Side chains at the interface of a nanobody and a CopG family regulator

The starting design was a 121-residue nanobody (VHH) set against a CopG family transcriptional regulator from Chromatiales. It lay across two helical stretches of the target and the loop between them, using its framework as well as its three CDR loops. All structures and effects on binding described here were computed rather than measured, and they may be mistaken.

Target sequence: MKLSRTQQKQVNIRLDDETLERLDTCRTELRDQFANIPTRSDVVRMAIEEFLEKRGVGTGRGPTS

Starting nanobody sequence: QVQLVETGGGSVQAGDSLTLSCAASERIDRIDVLGWYRQVPGKEREPVAALFISIGKTNYADSVEGRFTISRDNAKNTMYLRMSSLKPEDTAVYYCAAARGVLGRNPEIYWGQGTQVTVSS

Predicted starting complex, target first:
């Protein structure tokens, strides 16, 4: 069961057209591999989580081996 | 390297439910995306369901939305595909997959051997 107890906060960023095109290329590759196309927001959120994980600030994944 | 083993396939009748399991040799939390695919002979392998682990989001192919549920159990390093309201069109070999580095330069996708699901009318 999905319940929204802690609401997400919106953050606005500006991206140029070239960056948006590259995001859409990534979304298309992910759709081809992983059912329905992830949104631009999904890809950005994944990228943020990957960055934080690599910096040792992840949500529960171990950053070390 | 991730080793994946599917279990739970079999023959069922239309309208039945079936749960597939996929056990991973490595902790699932190092995997970026977990997925299920299926392939009918003579057709391309198609995605069925995906779990984007870092953001906790699930995606489904339109043909199975509302009937199939992907999930995982971190303690058992296992993911599942619960299939309900099965139709003859769901007959296929089902593969689990795990992908890491999907946003990086060298994405790796690991595939299981596949398990047959056959749905009779």

Residues are numbered sequentially along each chain, without an antibody numbering scheme. Target F34 was surrounded by the nonpolar binder residues V33, P47, A50, A99 and V102, while target M46 lay against binder F52, I55 and L103. Polar contacts bordered these patches. Binder K57 formed a salt bridge with target D42, binder Y37 hydrogen-bonded to the backbone of target Q33, and binder Y60 and D62 hydrogen-bonded to target N36. Each round mutated the best design so far, called the incumbent, and was judged against it.

Round 1 combined D29E in CDR1 with L103I in CDR3, and the design ranked about the same as the start. Binder D29 had no steady partner, and the longer glutamate only grazed target R61. Isoleucine at 103 kept the leucine's contacts with target M46, A47 and E50, adding packing against V43 and a backbone hydrogen bond to E50. The extra contacts brought no net gain, and neither mutation was kept.

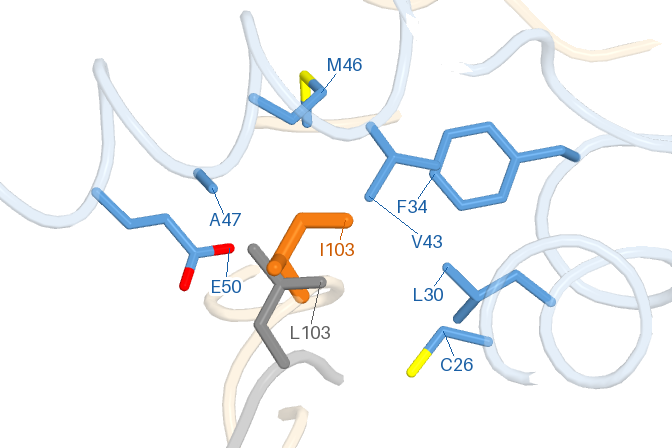
L103I is shown with the old side chain in gray, the new one in orange, and target residues including V43, M46, A47 and E50 in blue. The close-ups each come from a single predicted structure, whose polar contacts are dashed; the discussion ignores those that don't recur across predictions.

Round 2 tried I55F in CDR2, which left the ranking essentially unchanged. The aromatic ring rested on target D42, R45 and M46 as the isoleucine had, but the pose shifted and a backbone hydrogen bond to R45 disappeared. This surface seemed to tolerate a larger hydrophobic group without rewarding it, and the start remained the incumbent.

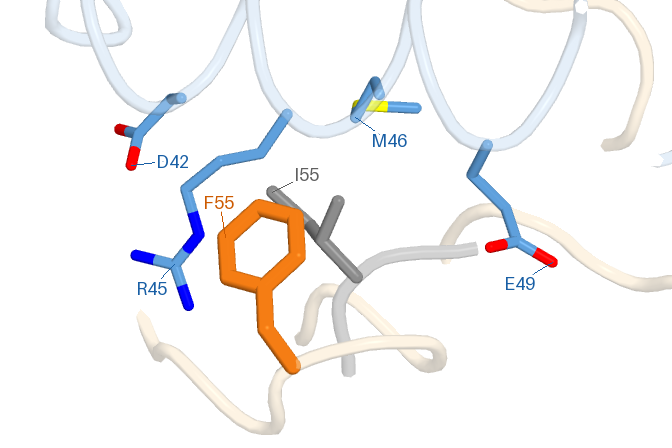
I55F is shown beside target D42, R45, M46 and E49.

In round 3, V102I in CDR3 ranked level with the incumbent. Both side chains lay against target L30 and F34, so the added carbon found no new partner, while binder I109 lost touch with target Q33. Valine stayed.

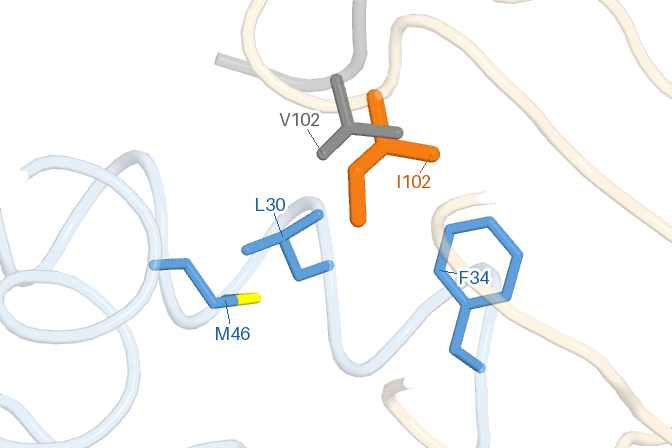
V102I is shown with target L30, F34 and M46.

Round 4 introduced A99I in CDR3, and the design ranked far higher. The alanine had touched target F34, whereas the isoleucine leaned on target Q33, and the nanobody settled into a different pose. Binder Y37 moved its hydrogen bond from the backbone of target Q33 to that of target D32, which binder P47 now touched too. Binder F52 reached target D42, and binder I109 left Q33. Similar rearrangements had accompanied I55F without benefit, so the gain probably came from the larger, branched side chain filling space against the target helix. This design became the incumbent.

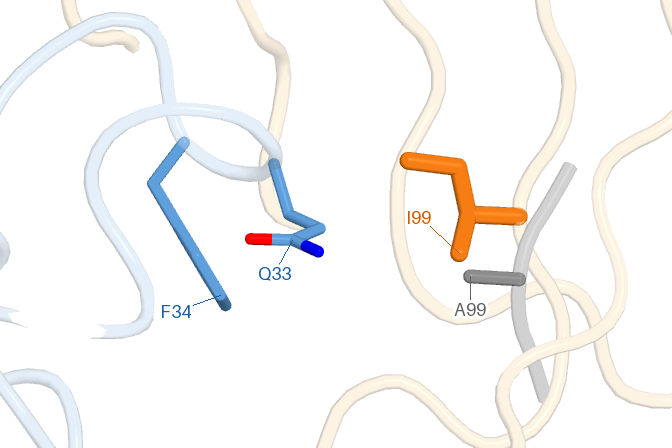
A99I is shown next to target Q33 and F34.

Round 5 paired I31F in CDR1 with I53V in CDR2, and together they ranked better. Both sat by the loop near the target's C-terminus. Binder I31 had brushed target P63, and the phenylalanine brushed G62 as well, while binder position 53 exchanged target G62 for R61. Binder D29 gained a backbone-to-backbone hydrogen bond with target G62, and binder D32 met target P63, although binder R72 came near the like charge of target R61. A better fit to this tail may explain the gain, but neither mutation could be credited alone. Both were carried forward.

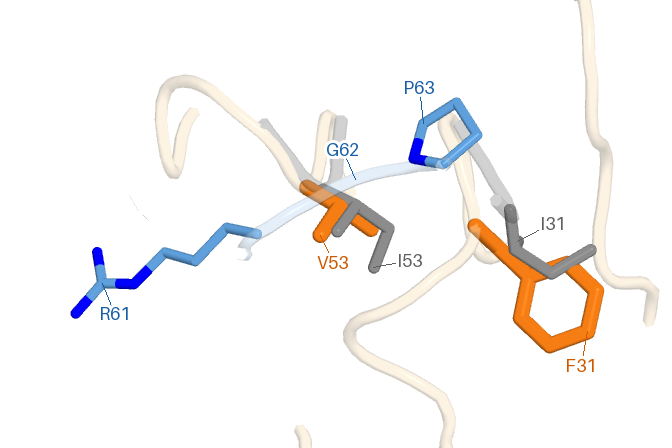
I31F and I53V are shown with target R61, G62 and P63.

G56D in CDR2, the mutation of round 6, made no real difference to the ranking. Neither glycine nor aspartate held a steady contact with the target. Nearby, binder I55 lost its backbone hydrogen bond to target R45 and binder N59 drew away from target N36, at no evident cost. The glycine was retained.

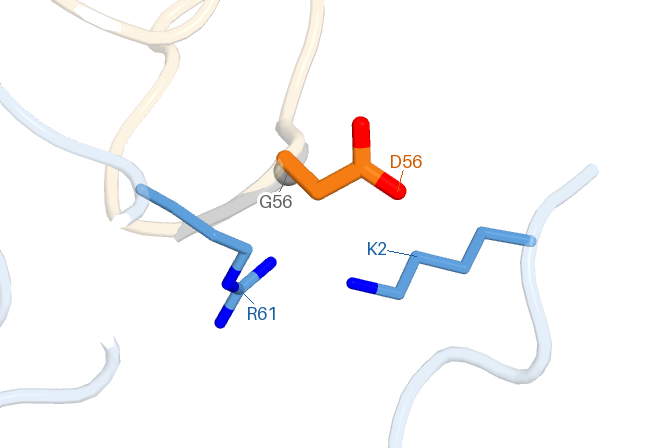
G56D is shown with target K2 and R61.

Round 7 made the mutation D32A in the binder's CDR1, and it was predicted to destabilize the complex greatly. The aspartate had rested against target P63, and the alanine had no lasting partner. Elsewhere, binder L103 gained contact with target E50, and binder R72 was no longer close to target R61. These modest changes did not explain so large a drop. The aspartate may have helped to shape its own loop, and it was kept.

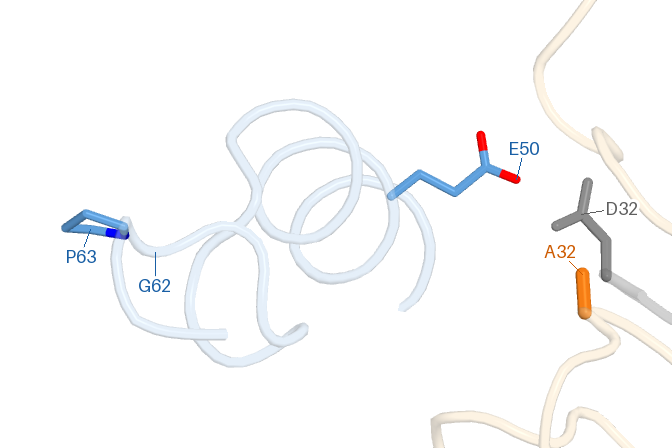
Binder D32A is shown with target E50, G62 and P63.

In round 8, R100L in CDR3 ranked on a par with the incumbent. The arginine had touched target P63, whereas the leucine made no steady contact. Neither that contact nor the positive charge appeared to matter much, and the mutation was not adopted.

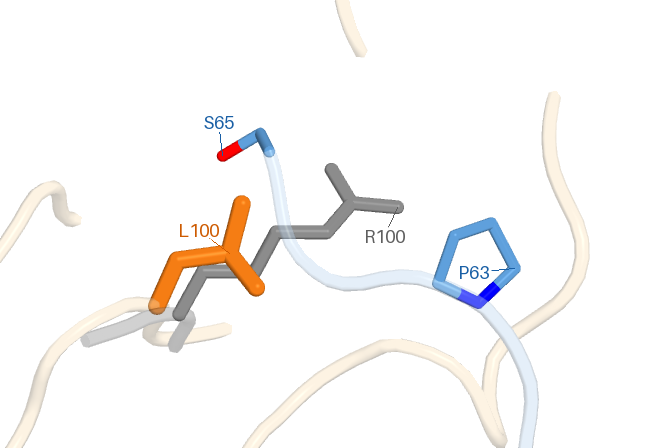
R100L is shown with target P63 and S65.

Round 9 tested F52M in CDR2, which was predicted to stabilize the complex. The phenylalanine had lain against target F34, P38, D42 and M46, and methionine kept all of these but P38. Binder I55 lost its backbone hydrogen bond to target R45, binder N59 lost its packing against target N36, and the like charges of binder R72 and target R61 separated. A flexible, unbranched side chain may have fitted between target F34 and M46 more comfortably than a rigid ring, even while touching less. M52 joined the incumbent.

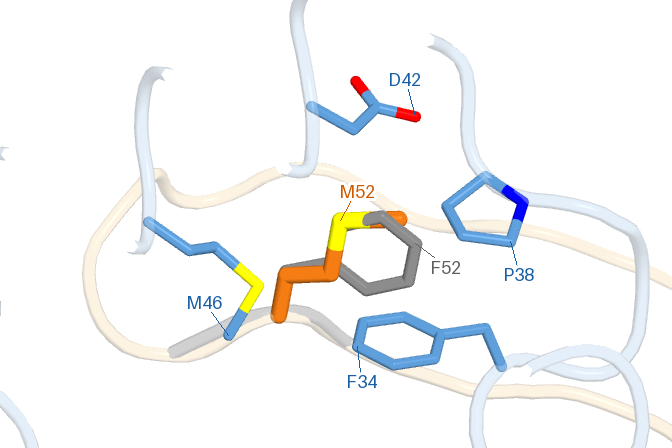
F52M is shown among target F34, P38, D42 and M46.

Round 10 brought I55M in CDR2 together with I99V in CDR3, and the result ranked far lower. Methionine at 55 still covered target D42, R45 and M46, although neighboring binder S54 lost target E49. Valine at 99, a carbon shorter than isoleucine, no longer held target Q33. In light of round 4, that loss was a plausible cause, but the two mutations were not tested separately. Both were discarded.

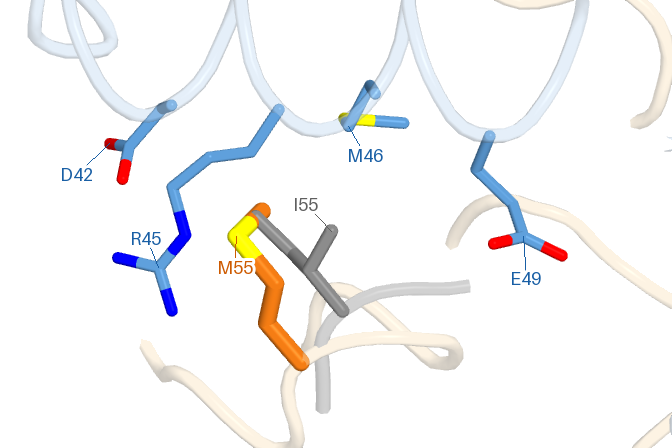
I55M is shown beside target D42, R45, M46 and E49.

With I55W in CDR2 and L103Y in CDR3, the design of round 11 ranked far worse. Tryptophan kept target R45 but gave up D42 and M46, while tyrosine kept target M46 and traded A47 for E50. Binder S54 left target E49 and hydrogen-bonded to target R61, which also gained packing from binder R30 and a salt bridge from binder D32. These additions did not compensate. One or both rings were probably too bulky to sit well against the helix around target M46, and the incumbent stood.

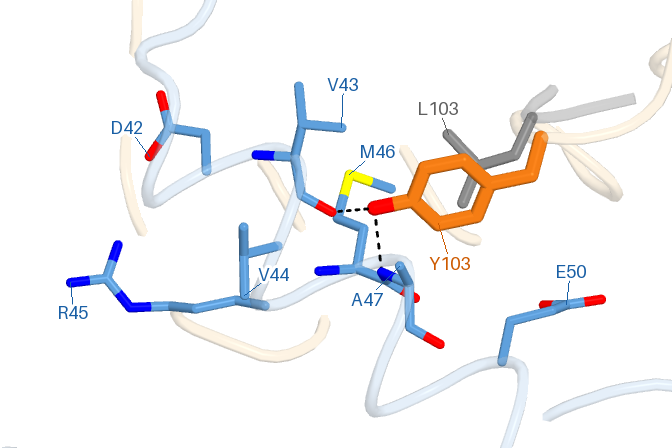
L103Y is shown along the target helix that includes V43, M46, A47 and E50.

Round 12 returned to CDR3 with V102T, which ranked lower. In the incumbent, the valine lay against target Q33 and F34. Threonine has nearly the same shape, with a hydroxyl in place of a methyl, and it kept the F34 contact while hydrogen-bonding to Q33. That bond apparently did not repay the cost of taking a hydroxyl out of water and thinning the nonpolar cover around F34. Valine was retained.

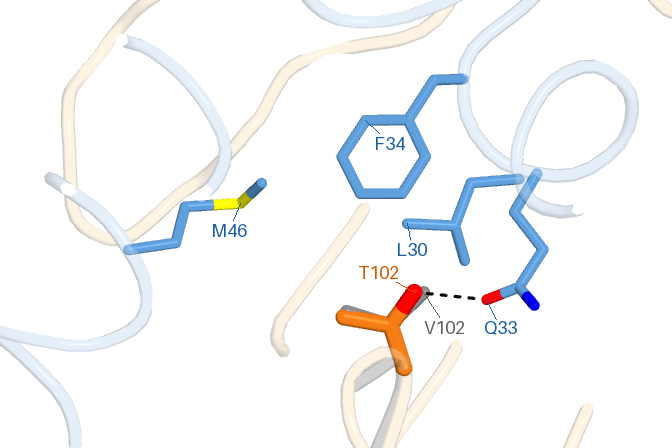
V102T is shown with target L30, Q33, F34 and M46.

Round 13 combined A50Y and I55R, both in CDR2, and ranked far below the incumbent. Binder A50 had sat against target F34, and binder I55 against target D42, R45 and M46. The mutant could not be placed reliably on the target, so its contacts were unknown. Tyrosine might have crowded F34, or arginine might have been repelled by R45, but the blame could not be assigned. Neither was kept.

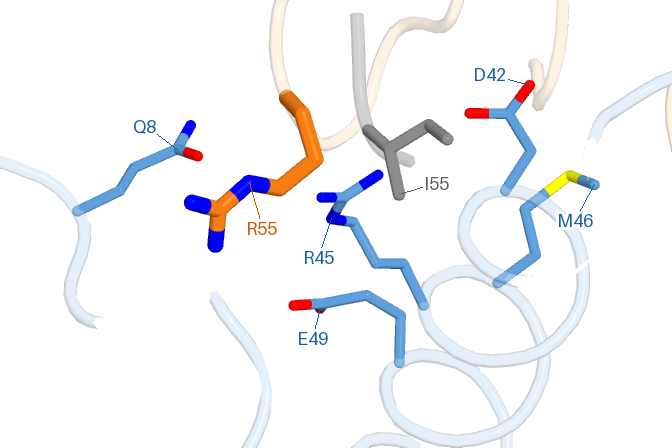
I55R is shown with target residues including D42, R45, M46 and E49.

Round 14 tried R100L again, now in the design carrying M52, and the ranking hardly moved. This time neither arginine nor leucine had a steady target partner, which supported the view that this CDR3 side chain contributed little to the interface. Arginine stayed.

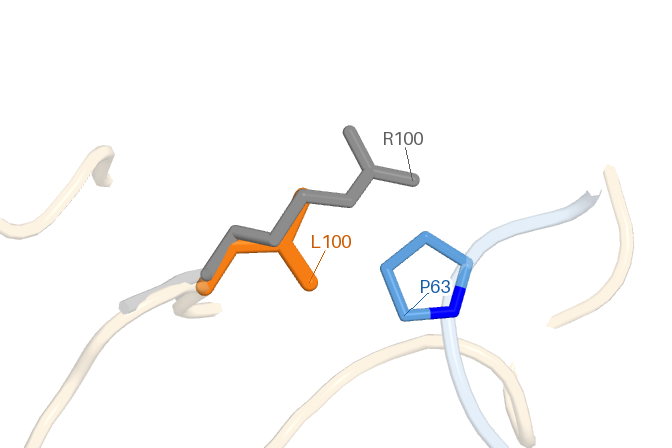
R100L is shown with target P63.

In round 15, M52R in CDR2 was predicted to destabilize the complex severely. The methionine had lain against target F34, D42 and M46, and with arginine no trustworthy arrangement of the two proteins emerged. Although D42 offered an opposite charge, burying a charged group between F34 and M46 probably cost more than a salt bridge could return. The incumbent kept its methionine.

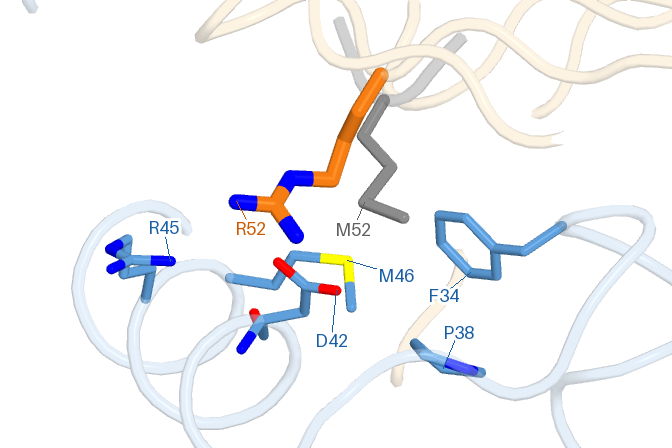
M52R is shown with target F34, P38, D42, R45 and M46.

Round 16 made the CDR1 mutation D29Q and ranked about even with the incumbent. The aspartate had no steady contact in this design, and the glutamine reached target R61. As with glutamate in round 1, touching that residue from this position brought no evident advantage, and the mutation was dropped.

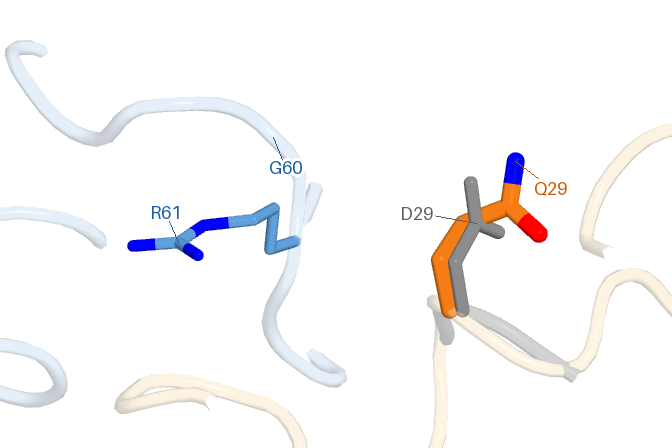
D29Q is shown with target G60 and R61.

Round 17 tested N59I in CDR2, and the design ranked worse. The asparagine had hydrogen-bonded to the backbone of target F34, whereas isoleucine simply rested against F34 and N36. A nonpolar side chain cannot satisfy a backbone polar group, which may be why packing was a poor substitute here. Asparagine was kept.

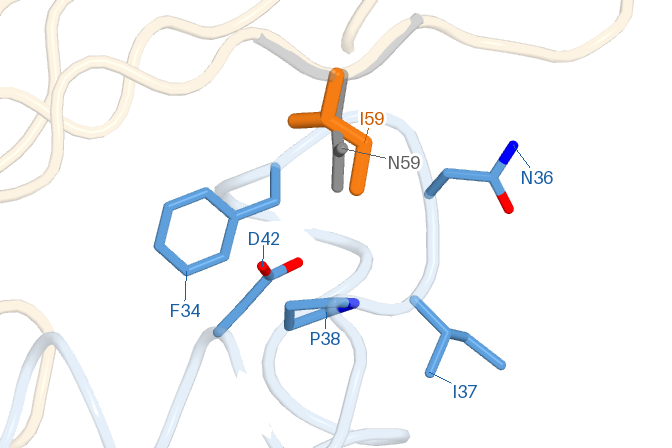
N59I is shown with target F34, N36, I37, P38 and D42.

The best design overall was the incumbent from round 9, carrying I31F, F52M, I53V and A99I. It ranked far better than the start, and its interface was predicted with confidence.

Final nanobody sequence: QVQLVETGGGSVQAGDSLTLSCAASERIDRFDVLGWYRQVPGKEREPVAALMVSIGKTNYADSVEGRFTISRDNAKNTMYLRMSSLKPEDTAVYYCAAIRGVLGRNPEIYWGQGTQVTVSS

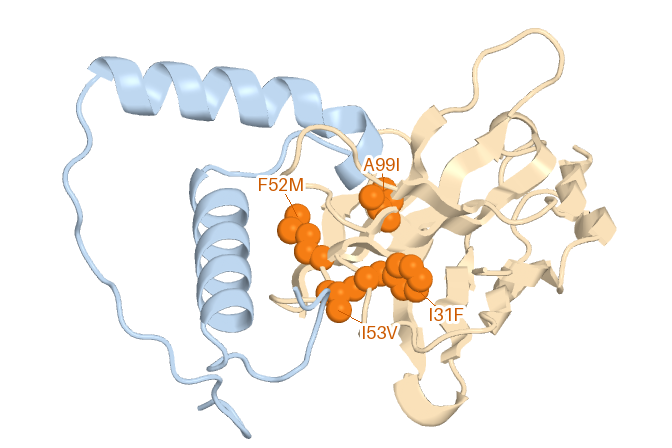
The whole final complex is shown with the target in pale blue, the binder in pale orange, and the side chains changed by I31F, F52M, I53V and A99I as orange spheres.

Against this target, the predictions favored close nonpolar cover of F34 and M46. Binder V33, A50 and V102 surrounded the first, binder I55 and L103 covered the second, and binder M52 spanned both. Methionine suited position 52 better than phenylalanine, and the largest gain came from isoleucine at 99, long enough to reach target Q33. Position 102 accepted valine or isoleucine, and position 55 isoleucine or phenylalanine, at least in the starting design.

Around that core, the predictions favored keeping polar partners: binder N59 and Y37 for the target backbone, binder K57 for target D42, and binder D62 for target N36, though of these only N59 was tested. They also favored aspartate at binder position 32, for reasons the contacts left unclear, and binder F31 with V53 as a pair. They disfavored arginine at binder position 52, threonine at 102 and isoleucine at 59, along with the combinations I55M with I99V, I55W with L103Y, and A50Y with I55R. The mutations tried at binder positions 29, 56 and 100, on the margins of the interface, offered no predicted benefit.